# Lab notebook: a minibinder against RecX

The target is the regulatory protein RecX from Candidatus Methylospira mobilis, possibly one domain of it.

Target sequence: MSEADPRVQARATAVALLARREHSRAELLRKLKSKGHDETVSSQVIDELGGADWQNDERFVSDFVRSRTNRGWGPQRILFALRERGIAGSLLKSCLQHQDFDLRIFETYTRKYGSGAPATTREAGACARFLAQRGYTQEQIRKLFKQLALSAFDTIDELSEHE

Starting binder sequence: QVEPAPDVDDEEAAALEELIERVNSQAPDAWAEFNDDGDEVIFDFVEPVQKQVKIDAKDVAIAYRKNAGMSLEEFLAAVRAQ

Modelled complex:
Amino acid sequence: MSEADPRVQARATAVALLARREHSRAELLRKLKSKGHDETVSSQVIDELGGADWQNDERFVSDFVRSRTNRGWGPQRILFALRERGIAGSLLKSCLQHQDFDLRIFETYTRKYGSGAPATTREAGACARFLAQRGYTQEQIRKLFKQLALSAFDTIDELSEHE
Amino acid sequence: QVEPAPDVDDEEAAALEELIERVNSQAPDAWAEFNDDGDEVIFDFVEPVQKQVKIDAKDVAIAYRKNAGMSLEEFLAAVRAQ
């Protein structure tokens, strides 16, 4: 009969996963189960790792939000993805409070399309669909297009000042 | 930033970073990024109904490097057909 301790095996797997990146408790539990570990054993191991601060949902959320905003994700997509990973309650409600999505949407737009405003209504519609799929709100998209229009106007004014 | 999975070598990782940058800056109807673990590339296509294609990152790297003469549009069409 094998004398291998299932907790030792589950713990080794969980530690290896956490060494690569932060995980939410729920995500880590799902991964251990999908790798064939017993759910009750996995839950106990994860709780022990949480007590030792190897796993921490607050730290996971902080890293996730930072990573995804840097990749151009909007707030709606970030919140949905966090909810899928078991984040809820006050942590979910407060996780975006330090992010400037009016700045982030502008950065995402310029990375994709350059600094110019959309030239046609069709192009503006395509940009809006893209940004909505990245998780930006309609209000953020409207603010962006207003800002792009003002920047184009300011550029024209700057050029005329030197004639 | 998400690191590629350990089985993706440095040349494959460089190819994936180049592809992702090309898609994100040059393909108006698409977006590409690694999943959380770096072992898949997620391609999002902008359509009336959003379509996502998830492919093993090493497989994407091999295919992209092998098909260097293929235009980005042709490559993305092949991805979309998955």
């Amino acid at each position: 009969m094998s004398e291998a301790d299932p907790r030792v095996q589950a713990r080794a797997t969980a530690v290896a996963l956490l060494a690569r990146r932060e995980h939410s408790r729920a995500e880590l539990l799902r991964k251990l189960k999908s790798k064939g570990h017993d759910e009750t054993v996995s839950s106990q191991v994860i709780d022990e790792l949480g007590g030792a601060d190897w796993q921490n949902d607050e730290r996971f959320v902080s890293d996730f939000v930072r990573s995804r905003t840097n990749r151009g994700w909007g707030p709606q997509r970030i919140l949905f993805a966090l909810r899928e990973r078991g984040i809820a309650g006050s942590l979910l409600k407060s996780c975006l409070q330090h992010q400037d999505f009016d700045l982030r949407i502008f950065e995402t737009y310029t990375r994709k399309y350059g600094s110019g405003a959309p030239a046609t209504t069709r192009e503006a519609g395509a940009c809006a669909r893209f940004l909505a799929q990245r998780g930006y709100t309609q209000e953020q998209i409207r603010k962006l297009f207003k800002q792009l229009a003002l920047s184009a106007f300011d550029t024209i004014d700057e050029l005329s000042e030197h004639e | 930033q998400v690191e590629p999975a350990p089985d993706v070598d440095d040349e494959e990782a460089a190819a994936l970073e180049e592809l992702i940058e090309r898609v994100n800056s040059q393909a108006p109807d698409a977006w590409a990024e690694f999943n959380d673990d770096g072992d898949e590339v997620i391609f999002d296509f902008v359509e009336p109904v959003q379509k996502q294609v998830k492919i093993d990152a090493k497989d994407v790297a091999i295919a992209y490097r092998k098909n260097a003469g293929m235009s980005l549009e042709e490559f993305l069409a092949a991805v979309r057909a998955q």

Each effect reported here rests on how a structure prediction model scores the interface, and the structures are computed too; nothing has been measured.

## Helix 1 and strand 2, facing K112 and R77

The first mutant is V23I. V23 sits in the binder's helix 1, where its backbone hydrogen-bonds to the target's K112. In the V23I variant, the binder's predicted hold on the target is essentially unchanged, and the parent sequence stays as it was. I23 keeps the same backbone bond. The contact probably tolerates the swap because it does not depend on the side chain, and both residues are greasy and similar in size.

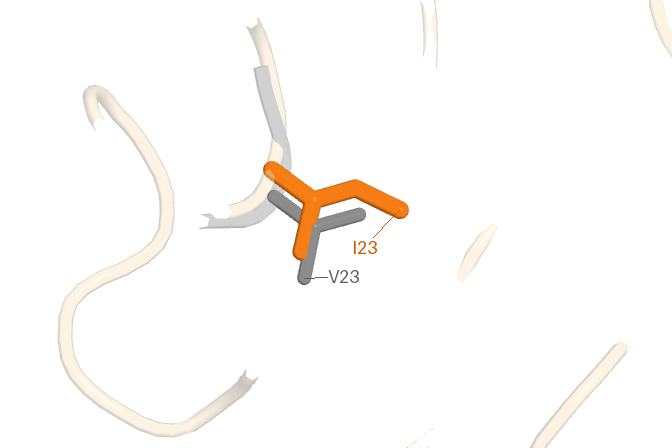
V23I in close-up, with the old side chain in gray and the new one in orange; no target residue, which would be blue, is close enough to be drawn. Only one of the repeated predictions is pictured each time, with dashes for its possible hydrogen bonds; only those that persist from model to model count as bonds in the text.

The next mutant is A27N + D44W. A27, in a binder loop, gives a backbone hydrogen bond to the target's K112. D44, in strand 2, forms salt bridges with the target's R77 and R134. Owing to A27N + D44W, the complex is expected to stay about as strong as before, so neither change is kept. N27 retains its backbone bond, while W44 gives up both salt bridges and packs against R77 and Q133 instead. Elsewhere, the binder's E47 gains a salt bridge with R129, but E21 loses its salt bridge with R111, V23 its bond to K112, and E33 its packing on W73. The broad aromatic surface of W44 may make up for some of the lost charge pairing.

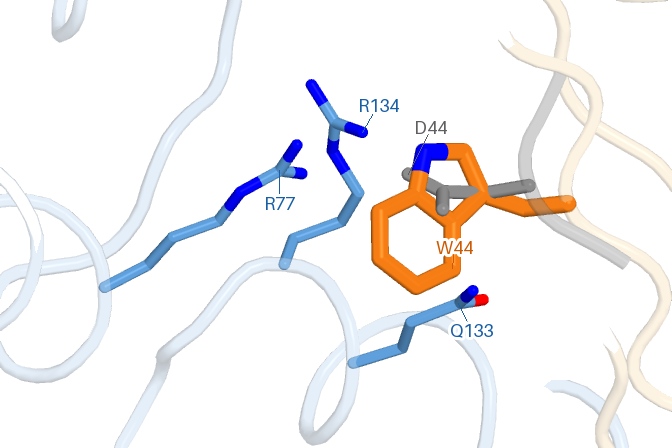
D44W in close-up, with the target's R77, Q133 and R134.

S25T + A77E follows. S25, in helix 1, only grazes the target's R111 and K112, and A77, in the binder's helix 3, has no steady contact with the target. As long as S25T + A77E is included, the binder is predicted to track the parent sequence closely, and the parent sequence stands. T25 makes the same light contact as S25, and E77 reaches nothing steadily. Small changes at the edge of the interface or outside it plausibly leave little to gain or lose.

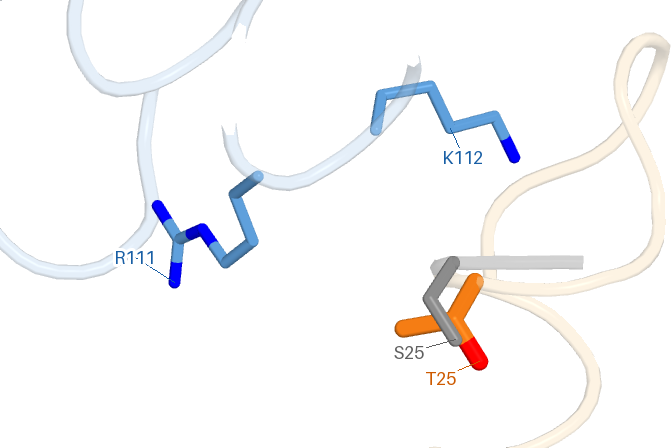
S25T in close-up, with the target's R111 and K112.

## Strand 1 and the loops beside R20 and Q133

S25T now returns with a different partner, as S25T + F34L. S25 has the light contacts already described, and F34, in strand 1, offers a backbone hydrogen bond to the target's R71. In the S25T + F34L variant, the binder's hold on the target is predicted to be stronger, and both changes carry forward into the parent sequence. T25 still only brushes R111 and K112, and L34 touches R71 lightly, without the bond. The binder's P4 gains a backbone bond to R20 as P6 stops packing there. These contacts do not explain the gain. Since S25T brings no visible benefit beside A77E, F34L is the likelier source, though it is not tested alone.

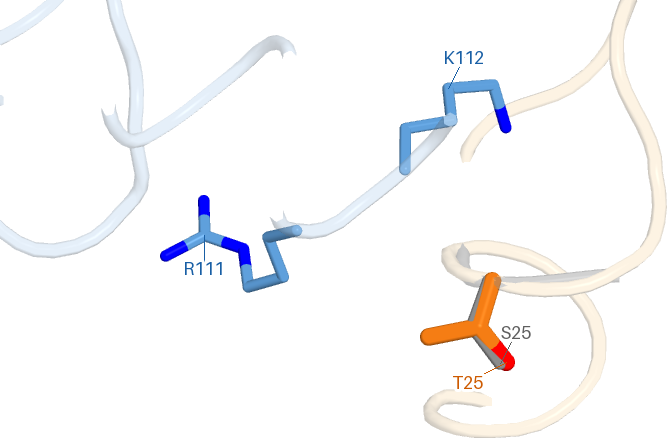
S25T in close-up, with the target's R111 and K112.

The next mutant is E3D + E33R. E3, in the N-terminal loop, makes a backbone hydrogen bond to the target's R20. E33, in strand 1, packs on and hydrogen-bonds to W73 and forms a salt bridge with R134. Owing to E3D + E33R, the complex is predicted to weaken greatly, and the parent sequence keeps both glutamates. The model does not place either new side chain with confidence, so their contacts cannot be read. A likely contributor is charge: R33 brings a positive group to a place where the target already presents arginines. The share due to E3D remains unknown.

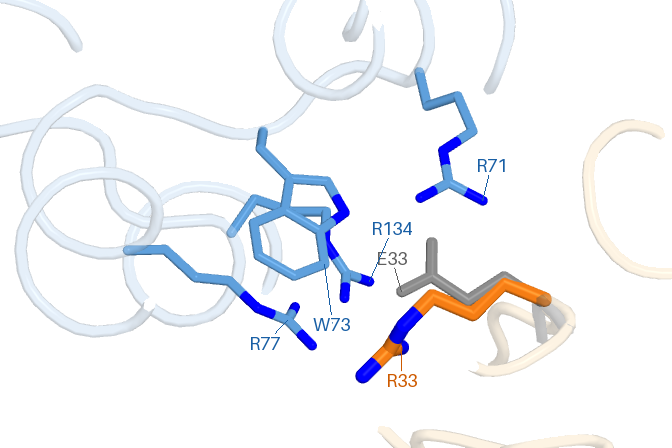
E33R in close-up, with the target's R71, W73, R77 and R134.

Then comes A5E + Q50M. A5, in the N-terminal loop, makes only slight contact with the target's R20, while Q50, in another loop, packs against Q133. As long as A5E + Q50M is included, the binder is expected to underperform the parent sequence, which is retained. Neither new side chain has a reliable modelled position. The contacts therefore offer no explanation, and the two changes cannot be told apart.

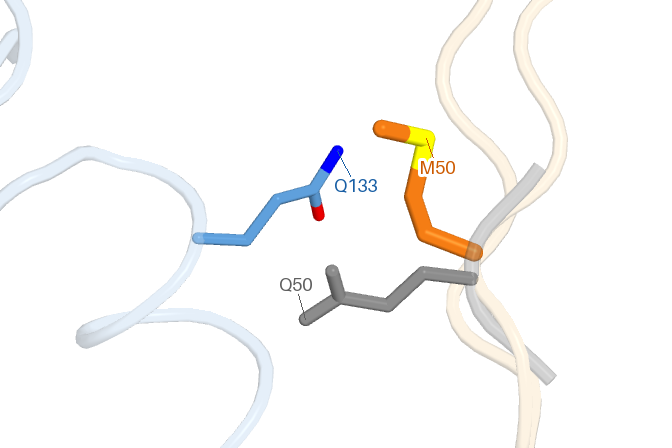
Q50M in close-up, with the target's Q133.

E33N tests position 33 by itself. The parent's E33 has the contacts listed above: W73 through packing and a hydrogen bond, R134 through a salt bridge. In the E33N variant, the binder's hold on the target is predicted to be weaker, and E33 stays. N33 is not confidently placed either. Asparagine is polar but uncharged, so the loss probably reflects the missing negative charge beside the target's arginines.

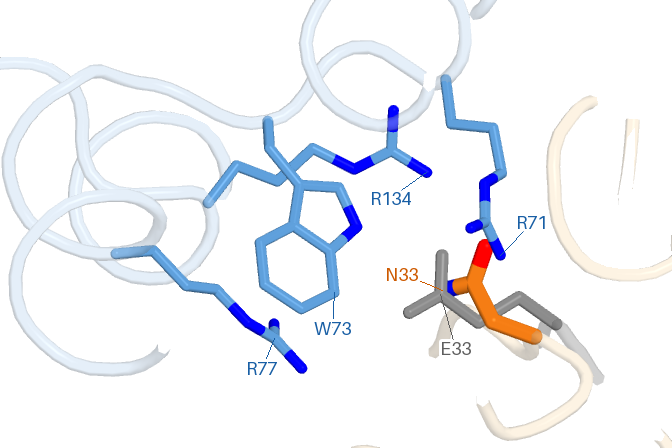
E33N in close-up, with the target's R71, W73, R77 and R134.

## The loop before helix 3, and the loops at Q133 and R20

A68P is a change in a binder loop ahead of helix 3, where A68 has no steady contact with the target. Owing to A68P, the complex is predicted to strengthen, and P68 joins the parent sequence. P68 has no steady target contact either, so the interface does not explain the gain. Any benefit presumably comes indirectly, through the binder itself.

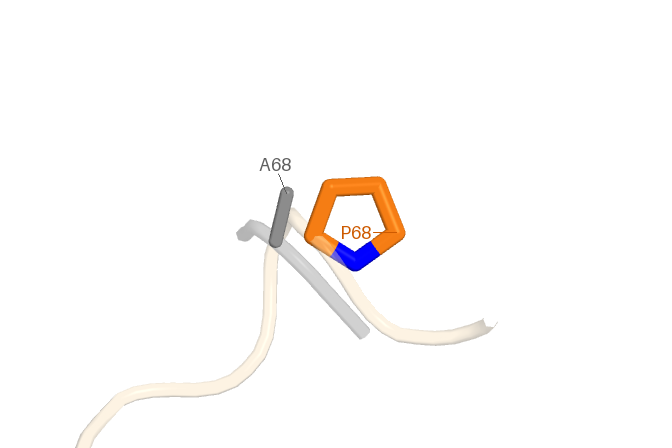
A68P in close-up; no target residue is close enough to be drawn.

Q50P revisits the loop by the target's Q133, on which Q50 packs. As long as Q50P is included, the binder is predicted to outbind the parent sequence, and P50 is carried forward. The proline touches Q133 only lightly, so the gain arrives with less contact, not more. The listed contacts do not account for it, but they suggest that the glutamine's packing is dispensable.

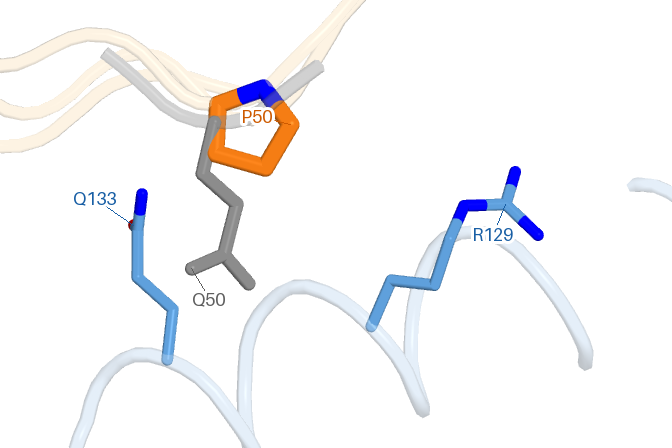
Q50P in close-up, with the target's R129 and Q133.

A5S changes the N-terminal loop, where A5 makes its slight contact with the target's R20. In the A5S variant, the binder's predicted hold on the target is about the same, and A5 remains in the parent sequence. S5 touches R20 just as lightly. Serine is small, like alanine, and its added polarity seems to find no clear use here.

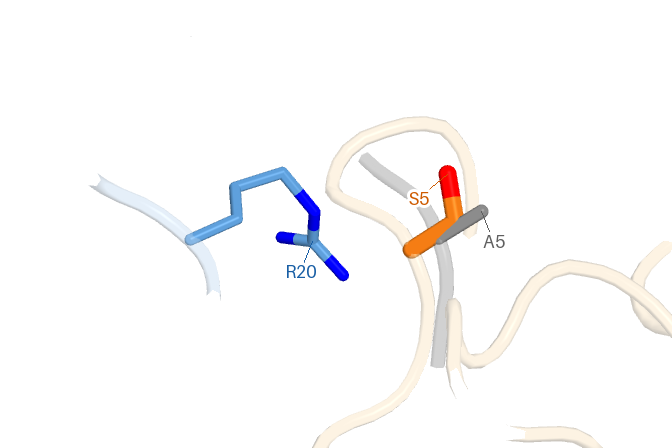
A5S in close-up, with the target's R20.

## Around Y113, F130 and R134

P28W + D44E pairs a loop change with one in strand 2. P28 makes a backbone hydrogen bond to the target's Y113, and D44 holds salt bridges with R77 and R134. Owing to P28W + D44E, the complex is predicted to weaken greatly, and neither change is kept. W28 keeps the backbone bond and adds packing on Y113, E123 and C127, while E44 keeps both salt bridges. The binder's D36 also gains a salt bridge with R71, and P50 now packs on Q133. Against that, E21 loses its salt bridge with R111, V23 its backbone bond to K112, and F45 its backbone bond to Q133. The bulk of W28 may disturb these neighbors, but the pair does not isolate its effect.

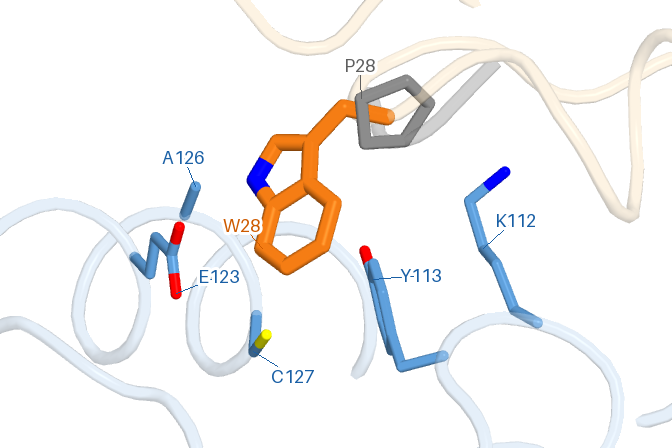
P28W in close-up, with the target's K112, Y113, E123, A126 and C127.

A5M + V46F enlarges two loop side chains. A5 lightly touches the target's R20, and V46 packs on R129 and F130. As long as A5M + V46F is included, the binder is predicted to underperform the parent sequence, which stays in place. M5 adds nothing firm at R20, and F46 packs on F130 and Q133 rather than R129. D44 gains a hydrogen bond to Q133 but loses its salt bridge with R77; V23 loses its bond to K112, and D36 its packing on R21. The larger F46 may be hard to fit without such shifts, though M5 could share the blame.

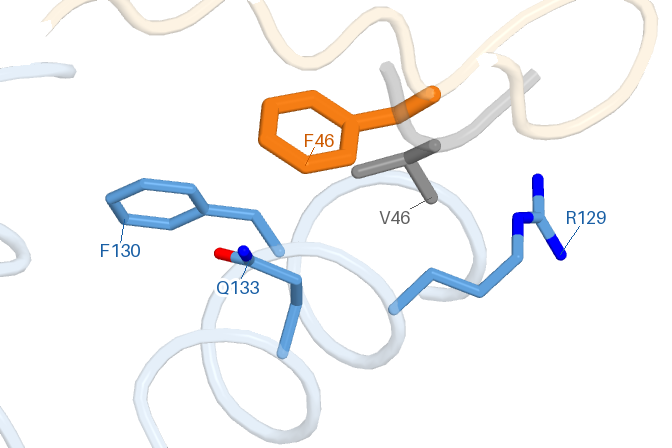
V46F in close-up, with the target's R129, F130 and Q133.

## The N-terminal loop and the edge at R129

D9S removes a negative charge from the N-terminal loop, at a position with no steady target contact. In the D9S variant, the binder's hold on the target is predicted to be much as before, and D9 stays. S9 makes no steady contact either, which fits a position that contributes little directly.

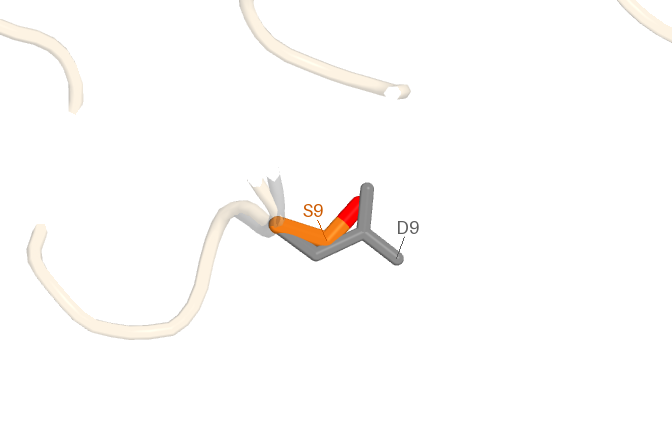
D9S in close-up; no target residue is close enough to be drawn.

E47D + A78Q combines a loop change with one in helix 3. E47 forms a salt bridge with the target's R129, and A78 has no steady target contact. Owing to E47D + A78Q, the complex is predicted to strengthen, and both changes enter the parent sequence. D47 preserves the salt bridge, as expected from its matching charge, and Q78 still reaches no target residue steadily. The contacts look the same before and after, so they neither explain the gain nor show which change brings it.

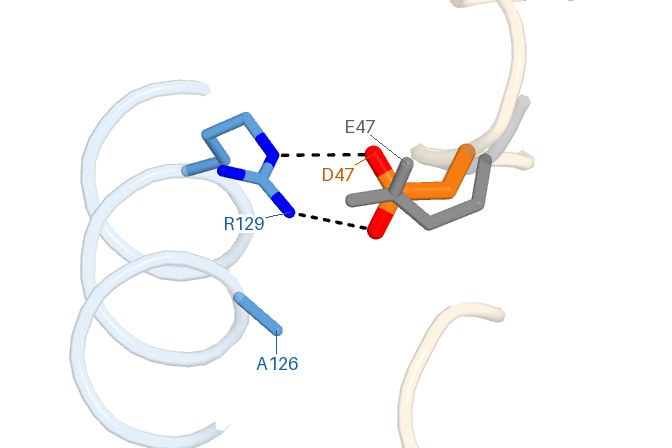
E47D in close-up, with the target's A126 and R129.

## The arginines around W73, and the edge at R20

E33R + D44E alters two acidic positions on neighboring strands. In the current parent sequence, E33 forms a salt bridge with the target's R71 and both packs on and hydrogen-bonds to W73. D44 forms salt bridges with R77 and R134 and packs on R134. As long as E33R + D44E is included, the binder is expected to underperform the parent sequence, so E33 and D44 remain. R33 still packs on W73 but now sits near the like-charged R77, and E44 keeps only the salt bridge with R77. The binder's W31 turns from K112 toward W73, R77 and Q133, while L34 loses its backbone bond to R71 and D36 its packing on R21. Charge repulsion at R33 is a plausible cause, with the contribution of D44E unresolved.

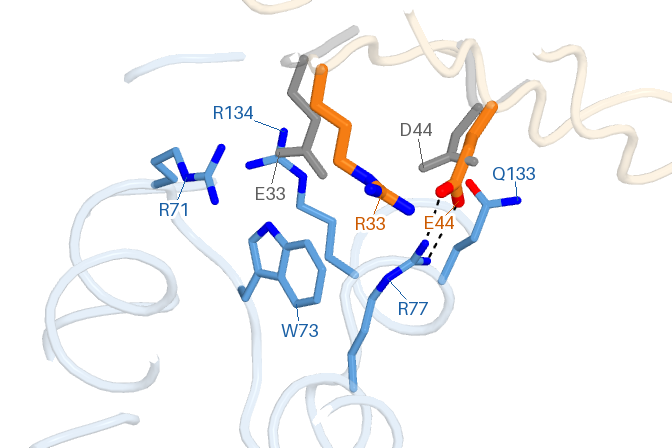
E33R + D44E in close-up, with the target's R71, W73, R77, Q133 and R134.

P6A trims the N-terminal loop, where P6 just reaches the target's R20. In the P6A variant, the binder's predicted hold on the target is about the same, and P6 stays. A6 has no steady target contact. Losing so light a touch appears to cost little.

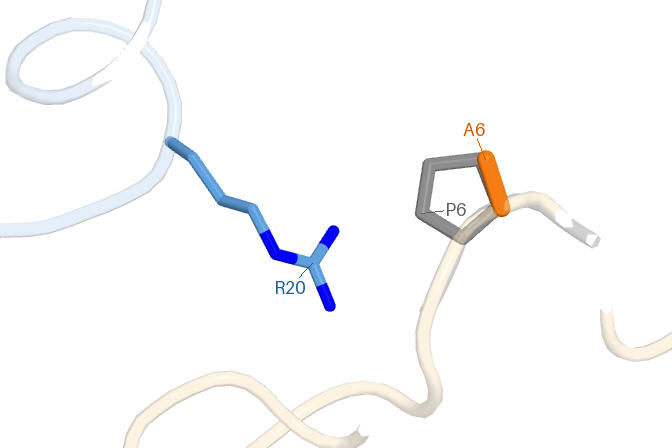
P6A in close-up, with the target's R20.

D44S tests position 44 alone. D44 has the salt bridges with the target's R77 and R134, plus packing on R134. Owing to D44S, the complex is predicted to weaken, and D44 is retained. S44 only skims Q133. The binder's E33 picks up salt bridges with R77 and R134, which evidently does not compensate in full. Serine is small and uncharged, so it can supply neither the aspartate's charge nor the broad packing seen with W44.

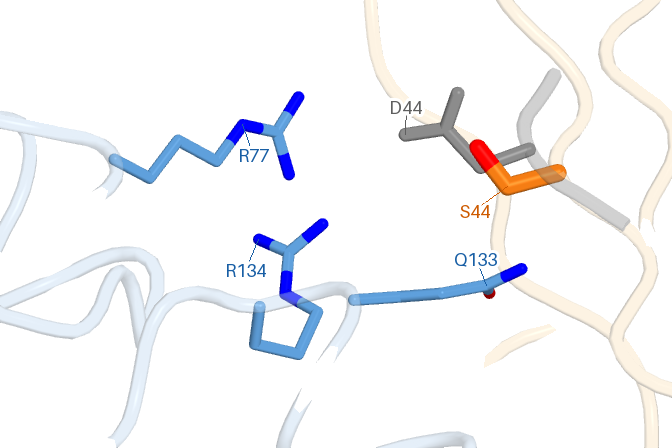
D44S in close-up, with the target's R77, Q133 and R134.

## The resulting binder

The best design overall carries S25T, F34L, Q50P, A68P, E47D and A78Q. It is predicted to bind far better than the starting sequence, and the model is confident of its interface.

Final binder sequence: QVEPAPDVDDEEAAALEELIERVNTQAPDAWAELNDDGDEVIFDFVDPVPKQVKIDAKDVAIAYRKNPGMSLEEFLAQVRAQ

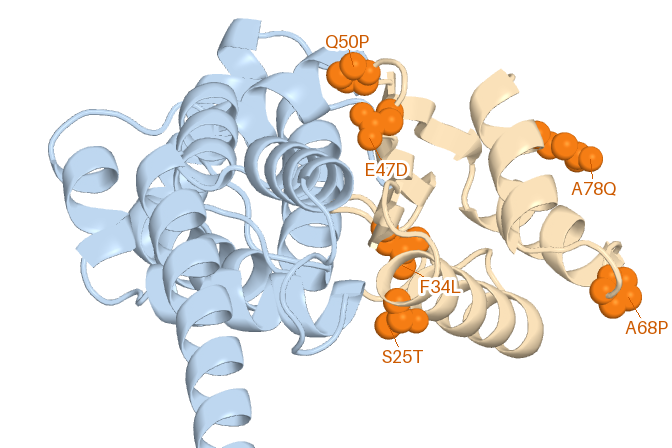
The whole final complex, with the target in pale blue, the binder in pale orange, and the side chains that differ from the start as orange spheres.

## What this target wants from a binder

The predictions favor negative charge against the target's arginine-rich surface. Position 33 shows this best: glutamate meets R71 and W73, uncharged asparagine is worse by itself, and both pairs containing arginine lose. Position 44 favors aspartate for R77 and R134. Serine alone is worse; tryptophan holds level beside A27N, so a large aromatic may partly stand in. Glutamate there appears only in losing pairs and remains unsettled.

D36 and D37 meet R21, K31, R68 and R85, and position 47 pairs with R129. Keeping acids there is sensible, though only 47 is varied, and only from one acid to another.

W31 packs on K112, F130 and R134, which suits a large aromatic, but it is never changed. Nearby, V46 offers a compact greasy side chain to R129 and F130; phenylalanine loses there, but only alongside A5M. Around K112 and Y113, the binder's backbone does much of the work, so side chains should leave it undisturbed. Isoleucine at 23 does so, while tryptophan at 28 is a risk not separated from D44E.

The contacts at R20 and Q133 made by side chains at positions 5, 6 and 50 seem to matter less. Serine at 5 and alanine at 6 change little, and proline at 50 helps despite touching less. The gain from A68P, far from the target, is a reminder that counting contacts does not capture everything the predictions reward.